# Nanobody design against CCR4-NOT transcription complex subunit 9

Target, CCR4-NOT transcription complex subunit 9 from Pentapetalae (possibly a single domain): MEMGSELSKTVEFVATFIVQKILLDDVGLDYICTTAERFFAVGRVLGNMVAAIIDQPSSRLLKHIIRCYLRLSDNPRACDALRSCLPDMLRDATFSTCLREDQTTRRWLQQLLHNVGVSRVPTLQAGAGFDHMLVS

Starting nanobody, numbered sequentially rather than by an antibody scheme: QVQLQESGGGLVQAGGSLRLSCAASGTISSIDVMGWYRQAPGKERELVAGIFSGGTTLYADSVKSRFTISRDNAKNTVYLQMNSLKPEDTAVYYCAALEWRKSVRAYWGQGTQVTVSS

In silico complex, binder last:
């Protein structure tokens, strides 16, 4: 993800806002979550945005990103997929300072993490590990 | 670095079946999604199917119910079982490995040709 100019940031804000509007509509959510292509496209946009703000966190943009993910988690299949692809930076303390004074977004993030079940901590032992490629 | 090697393509009659394989090697613990894409002559590359590390699968509408993606973790290999093949399925098929959780990165195989004759 490349962010360099004010115009580039503006374009990314618009894309995130458009994605949010589509997802907040019930037909829009179903449309995005029904096929692999649309779900992958939205997942890439949101993932790129999270990566883009790590060096200069924006609570405003982060609020929209978290709302998009939370809305995706309302679809059962998308929620299951998010267990595997929700950015680690939303699961750890990376944005804690940025969200310190935004109780609403913290509440949304807590609900998102509950929905996707990311609080599970894998047990690490000799010869054991994450089995995130051991499914089906 | 992740390396992907596809195999299993070929020529098949309409209505037939093929199974594509994609063997992954390297730093594969970072991979969150494996998928198959295809590109027909004169068309854009399109996603066909994906399998998430948690087991969730997603398909393009055009292949739903005919294609099945699966994984054998002992071999670090992902498969695409393609049944009821149509001439419209003719394309180069590419395996992809996607990082999403730690970064947004994609690794690609070199592709395997699938040709479906009528």

All structures and binding changes here were computed from predicted interfaces, not measured.

Variant 1. The mutations were L to I at position 58 (CDR2) and L to F at position 98 (CDR3). Binder L58 had rested against target A36, F39 and R77, and L98 against target F40. The binder bearing both was predicted to stick far worse than the starting design. It had no reliable pose, and neither mutation could be blamed individually.

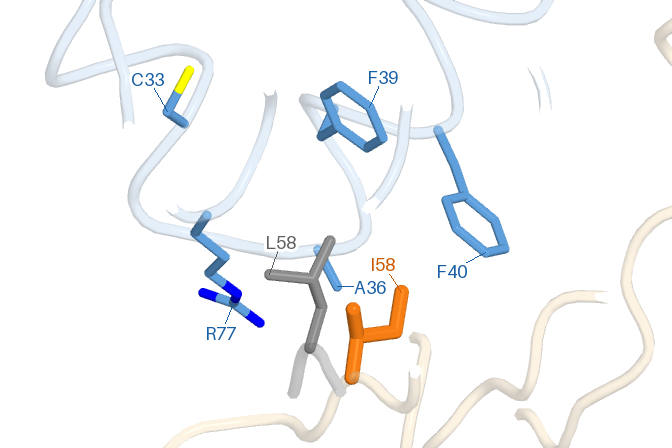
L to I at position 58 near target A36, F39 and R77, with the old side chain gray, the new one orange and target residues blue. Dashes in these pictures mark polar contacts in a single prediction; the discussion ignores those that don't recur across predictions.

Variant 2. The mutation was G to N at position 54 (CDR2), whose backbone hydrogen-bonded to target S84. Put simply, it made predicted binding weaker. N54 kept that bond, packed against S84 and hydrogen-bonded to the target's D80 backbone, but binder R101 lost its salt bridge to target D88. These contacts did not clearly explain the decline.

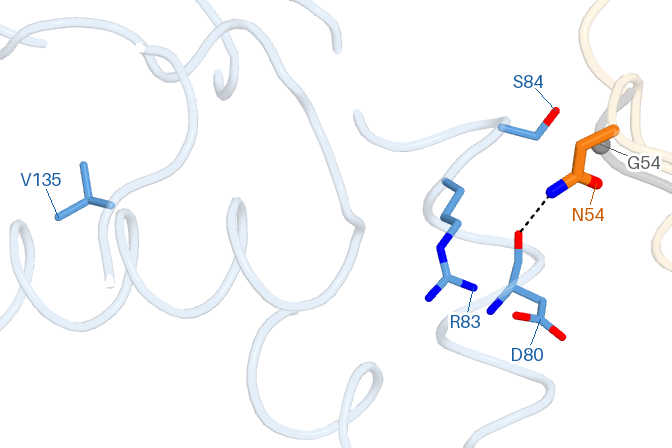
G to N at position 54, with target D80, R83 and S84.

Variant 3. The mutation was W to F at position 100 (CDR3), which lay against target F40, R44 and C85. Modelled binding afterward was far worse than that of the current lead, still the starting design. No dependable pose emerged, perhaps because the smaller ring could not span the same patch.

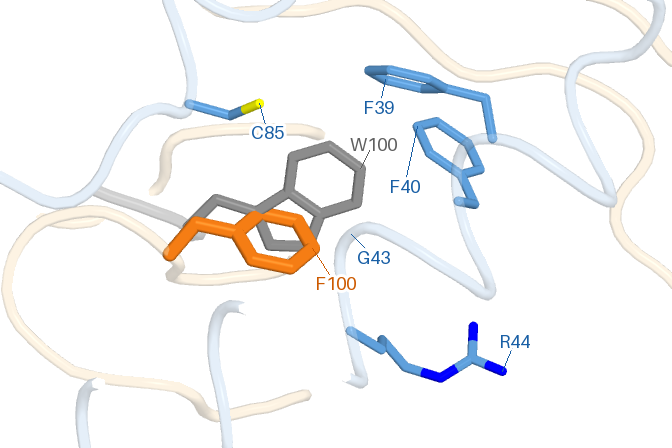
W to F at position 100, with target F40, R44 and C85.

Variant 4. The mutation was F to L at position 52 (CDR2), which nestled among target F39, F40, A81, S84 and C85. This binder was expected to stick far worse than the current lead. Its placement was uncertain, and leucine probably lacked the broad, flat face that this largely nonpolar site favored.

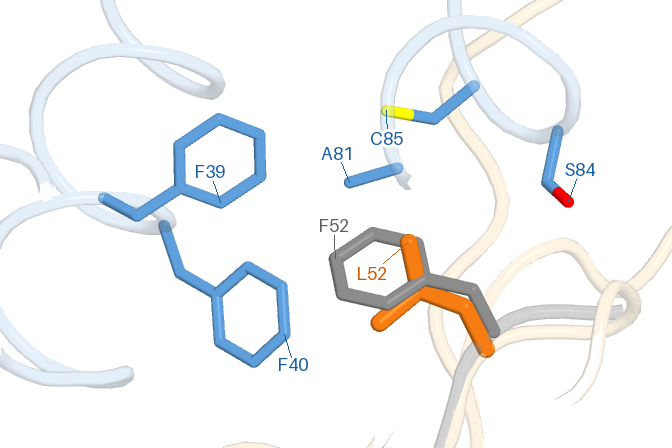
F to L at position 52, with target F39, F40, A81, S84 and C85.

Variant 5. The mutations were F to W at position 52 and L to W at position 58, two residues that both touched target F39. Together they made the binder stick far less tightly in the model. No convincing pose was found, and either bulky ring may have crowded the interface.

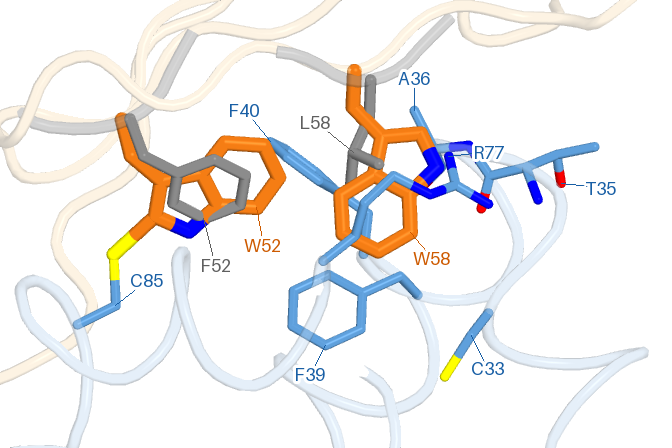
Tryptophans at positions 52 and 58, with target A36, F39, F40 and R77.

Variant 6. The mutations were D to Y at position 32 (CDR1), which only grazed target S84, and F to Y at position 52, the ring beside target F39 and F40. Predicted binding fell far below that of the current lead. With no trustworthy pose, the cause remained open.

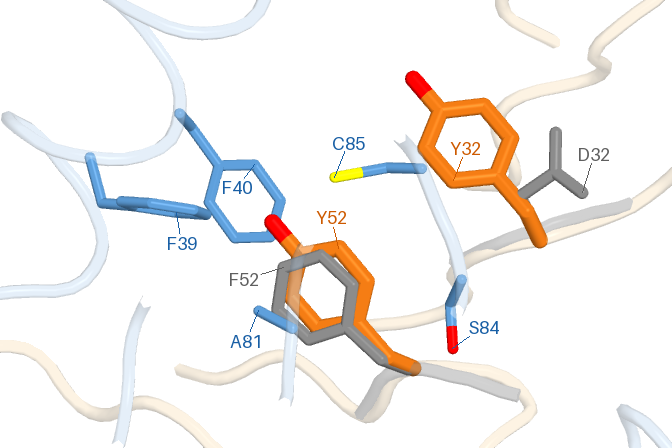
F to Y at position 52 and D to Y at position 32, laid onto the earlier pose near target F39, F40 and S84.

Variant 7. The mutations were D to Y at position 32, at the edge of target S84, and L to I at position 98, against target F40. The binder bearing them was predicted to stick far worse and could not be placed reliably. Y32 had now appeared in two poor variants, making it suspect, though it was never tested alone.

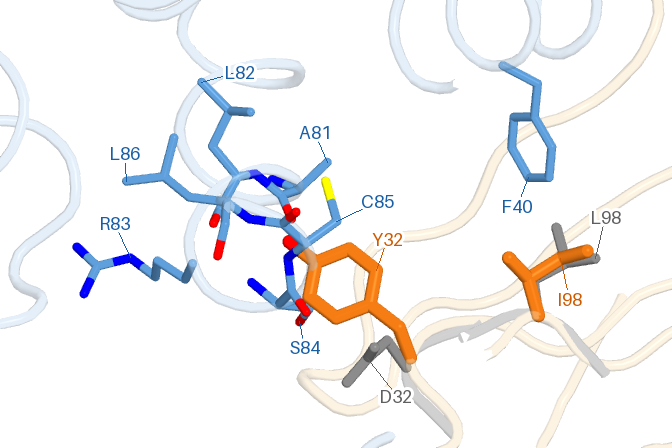
L to I at position 98 and D to Y at position 32, laid onto the earlier pose near target F40 and S84.

Variant 8. The mutation was T to D at position 57 (CDR2), whose backbone hydrogen-bonded to target R77. Put simply, it tightened predicted binding, and this variant became the current lead. D57 kept the bond and added a salt bridge to R77. That charge pairing likely explained the gain, which came even though binder R101 lost its salt bridge to target D88.

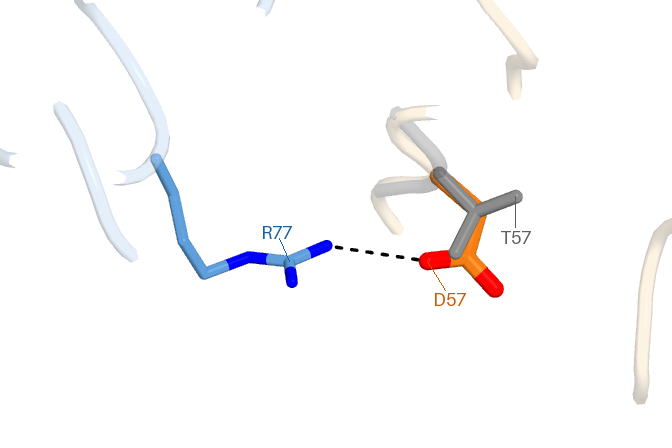
T to D at position 57, with target R77.

Variant 9. The mutations were G to L at position 54, backbone-bonded to target S84, and T to I at position 56, which leaned on target A81. Computed binding was far worse than that of the current lead, with no credible pose. As N54 had also fared poorly, this part of CDR2 may have needed glycine's flexibility, though I56 could have contributed.

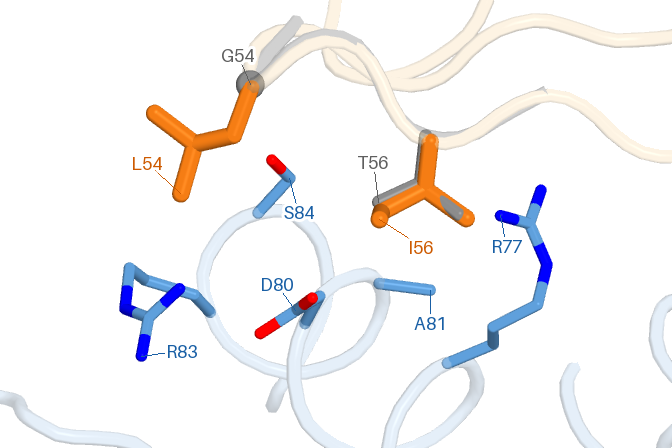
T to I at position 56 and G to L at position 54, laid onto the earlier pose near target A81 and S84.

Variant 10. The mutations were S to G at position 53, D to V at position 57 and R to F at position 101. S53 had hydrogen-bonded to target S84, and D57 had paired with target R77. R101 had touched target S84 and C85 and bonded backbone to backbone with D88. This binder was expected to stick far worse and had no settled pose. Removing several polar side chains at once was a plausible cause.

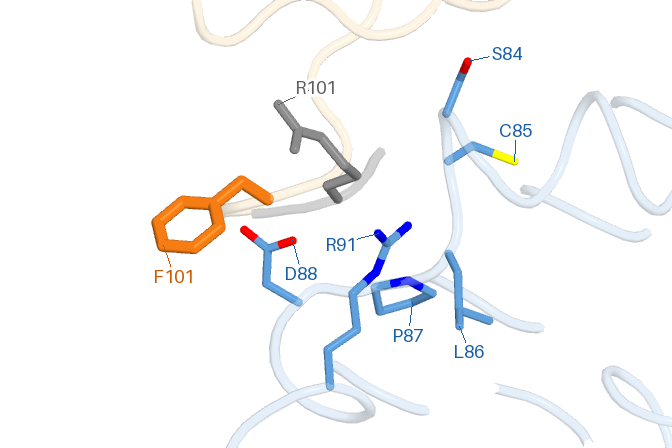
R to F at position 101, laid onto the earlier pose near target S84, C85 and D88.

Variant 11. The mutations were D to L at position 32, which brushed target S84, and R to L at position 101, beside target C85 and D88. The pair loosened predicted binding greatly, leaving no reliable pose. Both replaced a charge with a nonpolar group, which may have suited this polar edge of the site poorly.

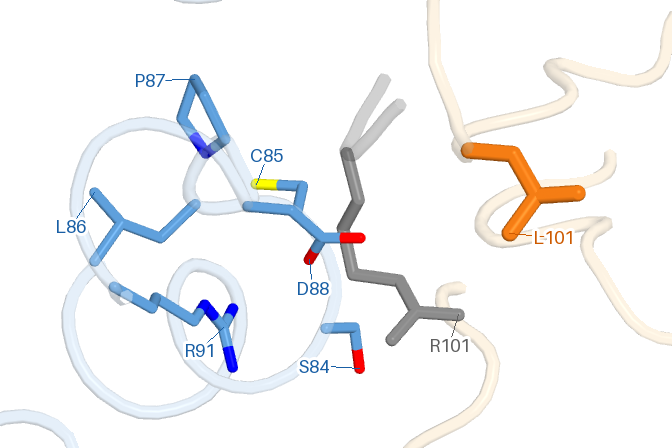
R to L at position 101, laid onto the earlier pose near target S84, C85 and D88.

Variant 12. The mutations were I to T at position 28 (CDR1) and A to D at position 106 (CDR3), neither of which had consistently touched the target. Modelled binding was better than that of the current lead, and both were carried forward. D106 formed a salt bridge with target R44, which also gained a hydrogen bond from binder framework Y37. T28 still made no steady contact, so D106 was the likelier contributor, though it was not isolated.

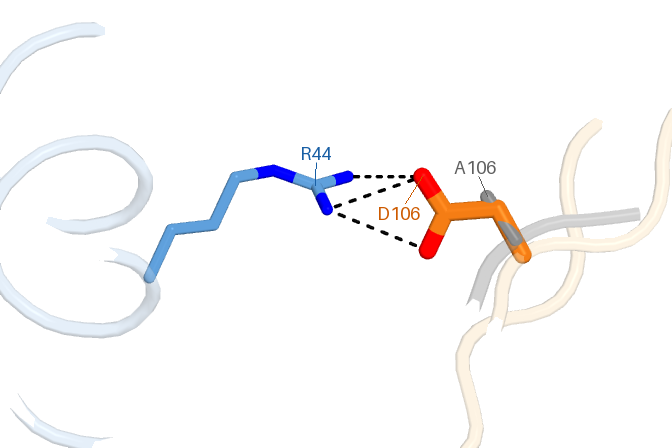
A to D at position 106, with target R44.

Variant 13. The mutation was L to N at position 98, which packed against target F40. The binder bearing it was predicted to stick about as well as the current lead, and L98 was kept. N98 only skimmed target F40 and R44, suggesting that close nonpolar packing here was dispensable in this background.

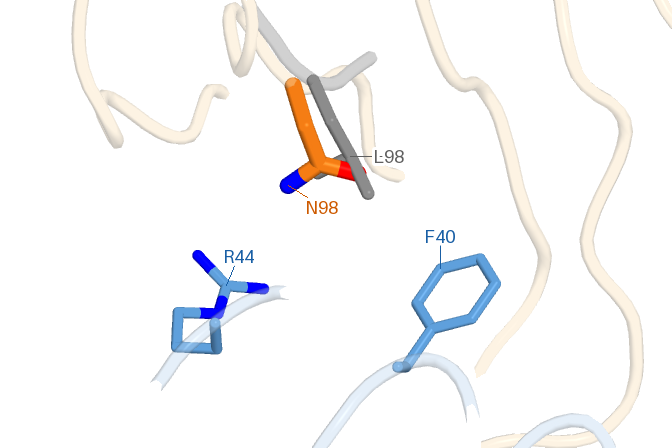
L to N at position 98, with target F40 and R44.

Variant 14. The mutations were L to M at position 98, E to F at position 99 and K to T at position 102. L98 had met target F40, E99 had no lasting contact, and K102 had grazed target D88. Together they strengthened predicted binding, giving a new current lead. M98 reached both target F40 and R44, F99 stayed clear, and T102 still only grazed D88. Binder R101 regained its salt bridge to D88, while L47 lost contact with target E37. Methionine's flexible reach and the restored bridge may have helped, but no single mutation could be credited.

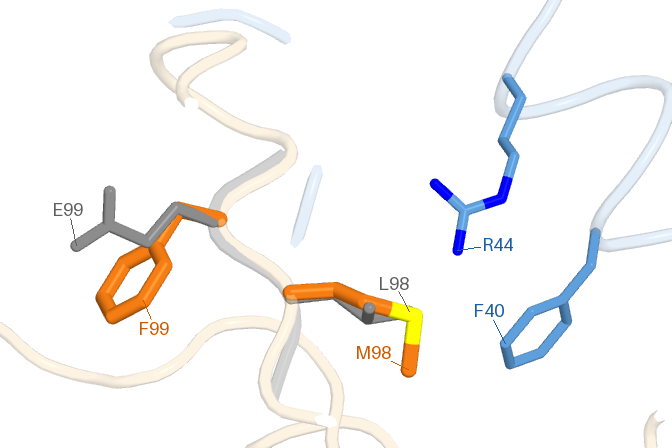
L to M at position 98 and E to F at position 99, with target F40 and R44.

Variant 15. The mutations were D to G at position 57, L to S at position 58 and T to D at position 102. These residues had respectively paired with target R77, packed against target A36 and F39, and brushed target D88. Expected binding was far worse than that of the current lead, with no dependable pose. Possible causes were the removed salt bridge, reduced packing and a new negative charge near D88.

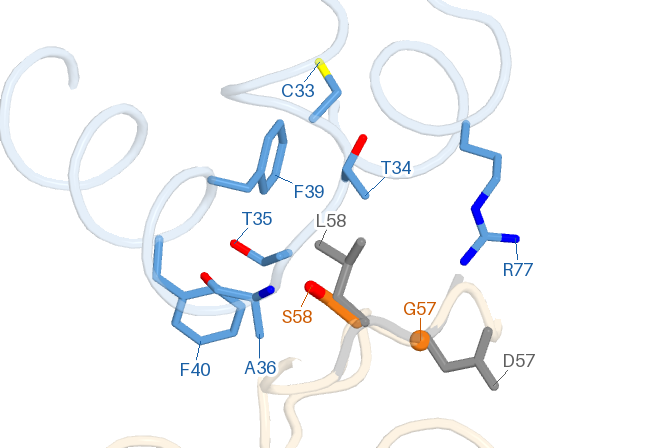
L to S at position 58 and D to G at position 57, laid onto the earlier pose near target A36, F39 and R77.

Variant 16. The mutations were F to Y at position 52, D to T at position 57 and Y to M at position 59. F52 had sat against target F39 and F40, D57 had paired with target R77, and Y59 had shared a backbone hydrogen bond with target A36. This binder was predicted to stick worse than the current lead. Y52 kept the same neighbors, but T57 lacked the salt bridge, M59 scarcely reached A36, and binder K64 lost its bond to the target's T34 backbone. Those losses probably outweighed new packing of binder L47 on target E37 and L58 on target F40.

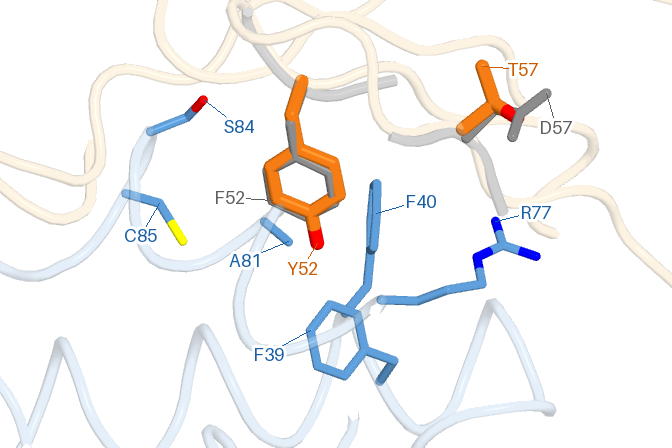
F to Y at position 52 and D to T at position 57, with target F39, F40 and R77.

Variant 17. The mutations were M to L at position 98, W to F at position 100 and D to L at position 106. All three had contacted target R44, the first two by packing and D106 through a salt bridge. Put simply, they made modelled binding far weaker, and no convincing pose remained. F100 had been damaging alone and probably was again, perhaps compounded by the loss of D106's charge.

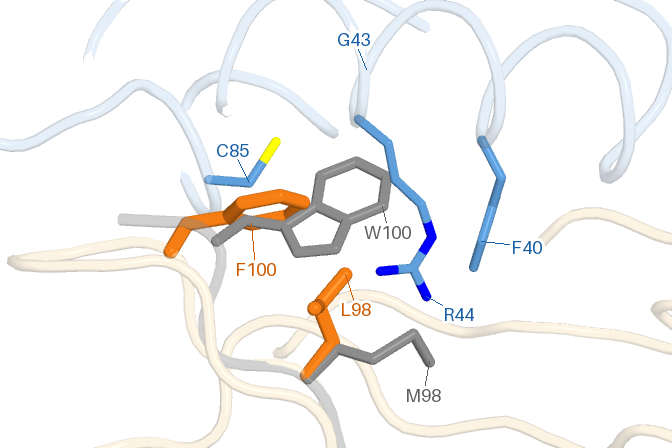
W to F at position 100 and M to L at position 98, laid onto the earlier pose near target F40, R44 and C85.

The best design was variant 14, carrying T28, D57, M98, F99, T102 and D106. It had a confidently modelled interface and was predicted to bind far better than the starting design.

Final sequence: QVQLQESGGGLVQAGGSLRLSCAASGTTSSIDVMGWYRQAPGKERELVAGIFSGGTDLYADSVKSRFTISRDNAKNTVYLQMNSLKPEDTAVYYCAAMFWRTSVRDYWGQGTQVTVSS

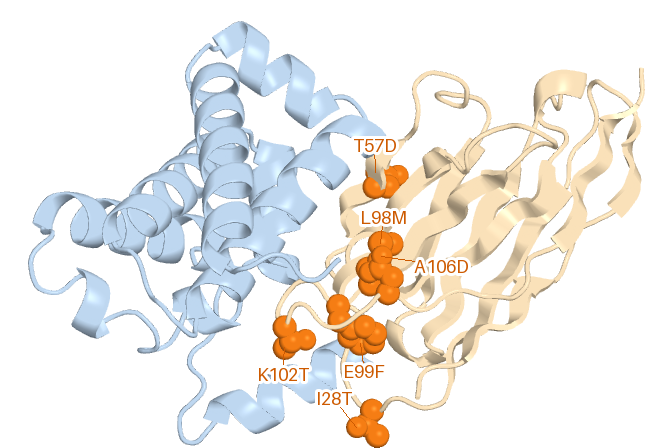
The final complex, with the target pale blue, the binder pale orange and side chains that differ from the start as orange spheres.

The predictions favored an aromatic core on the helical patch around target F39, F40 and C85. Binder F52 and W100 carried it, supported by V33, L47, L58 and M98. Shrinking either ring was very costly. Tyrosine could occupy position 52 but showed no benefit, while position 98 accommodated leucine, methionine or asparagine.

Around that core, the predictions favored complementary charges: binder D57 for target R77, D106 for target R44 (assisted by binder Y37), and R101 for target D88, although this last salt bridge came and went. They also favored keeping binder S53 and G54 against target S84, and binder Y59 and K64 bonded to the target backbone at A36 and T34. They argued against adding a side chain at position 54 and, less certainly because other mutations came along, against replacing L58 or putting nonpolar or aromatic residues at positions 32, 57, 101 and 106.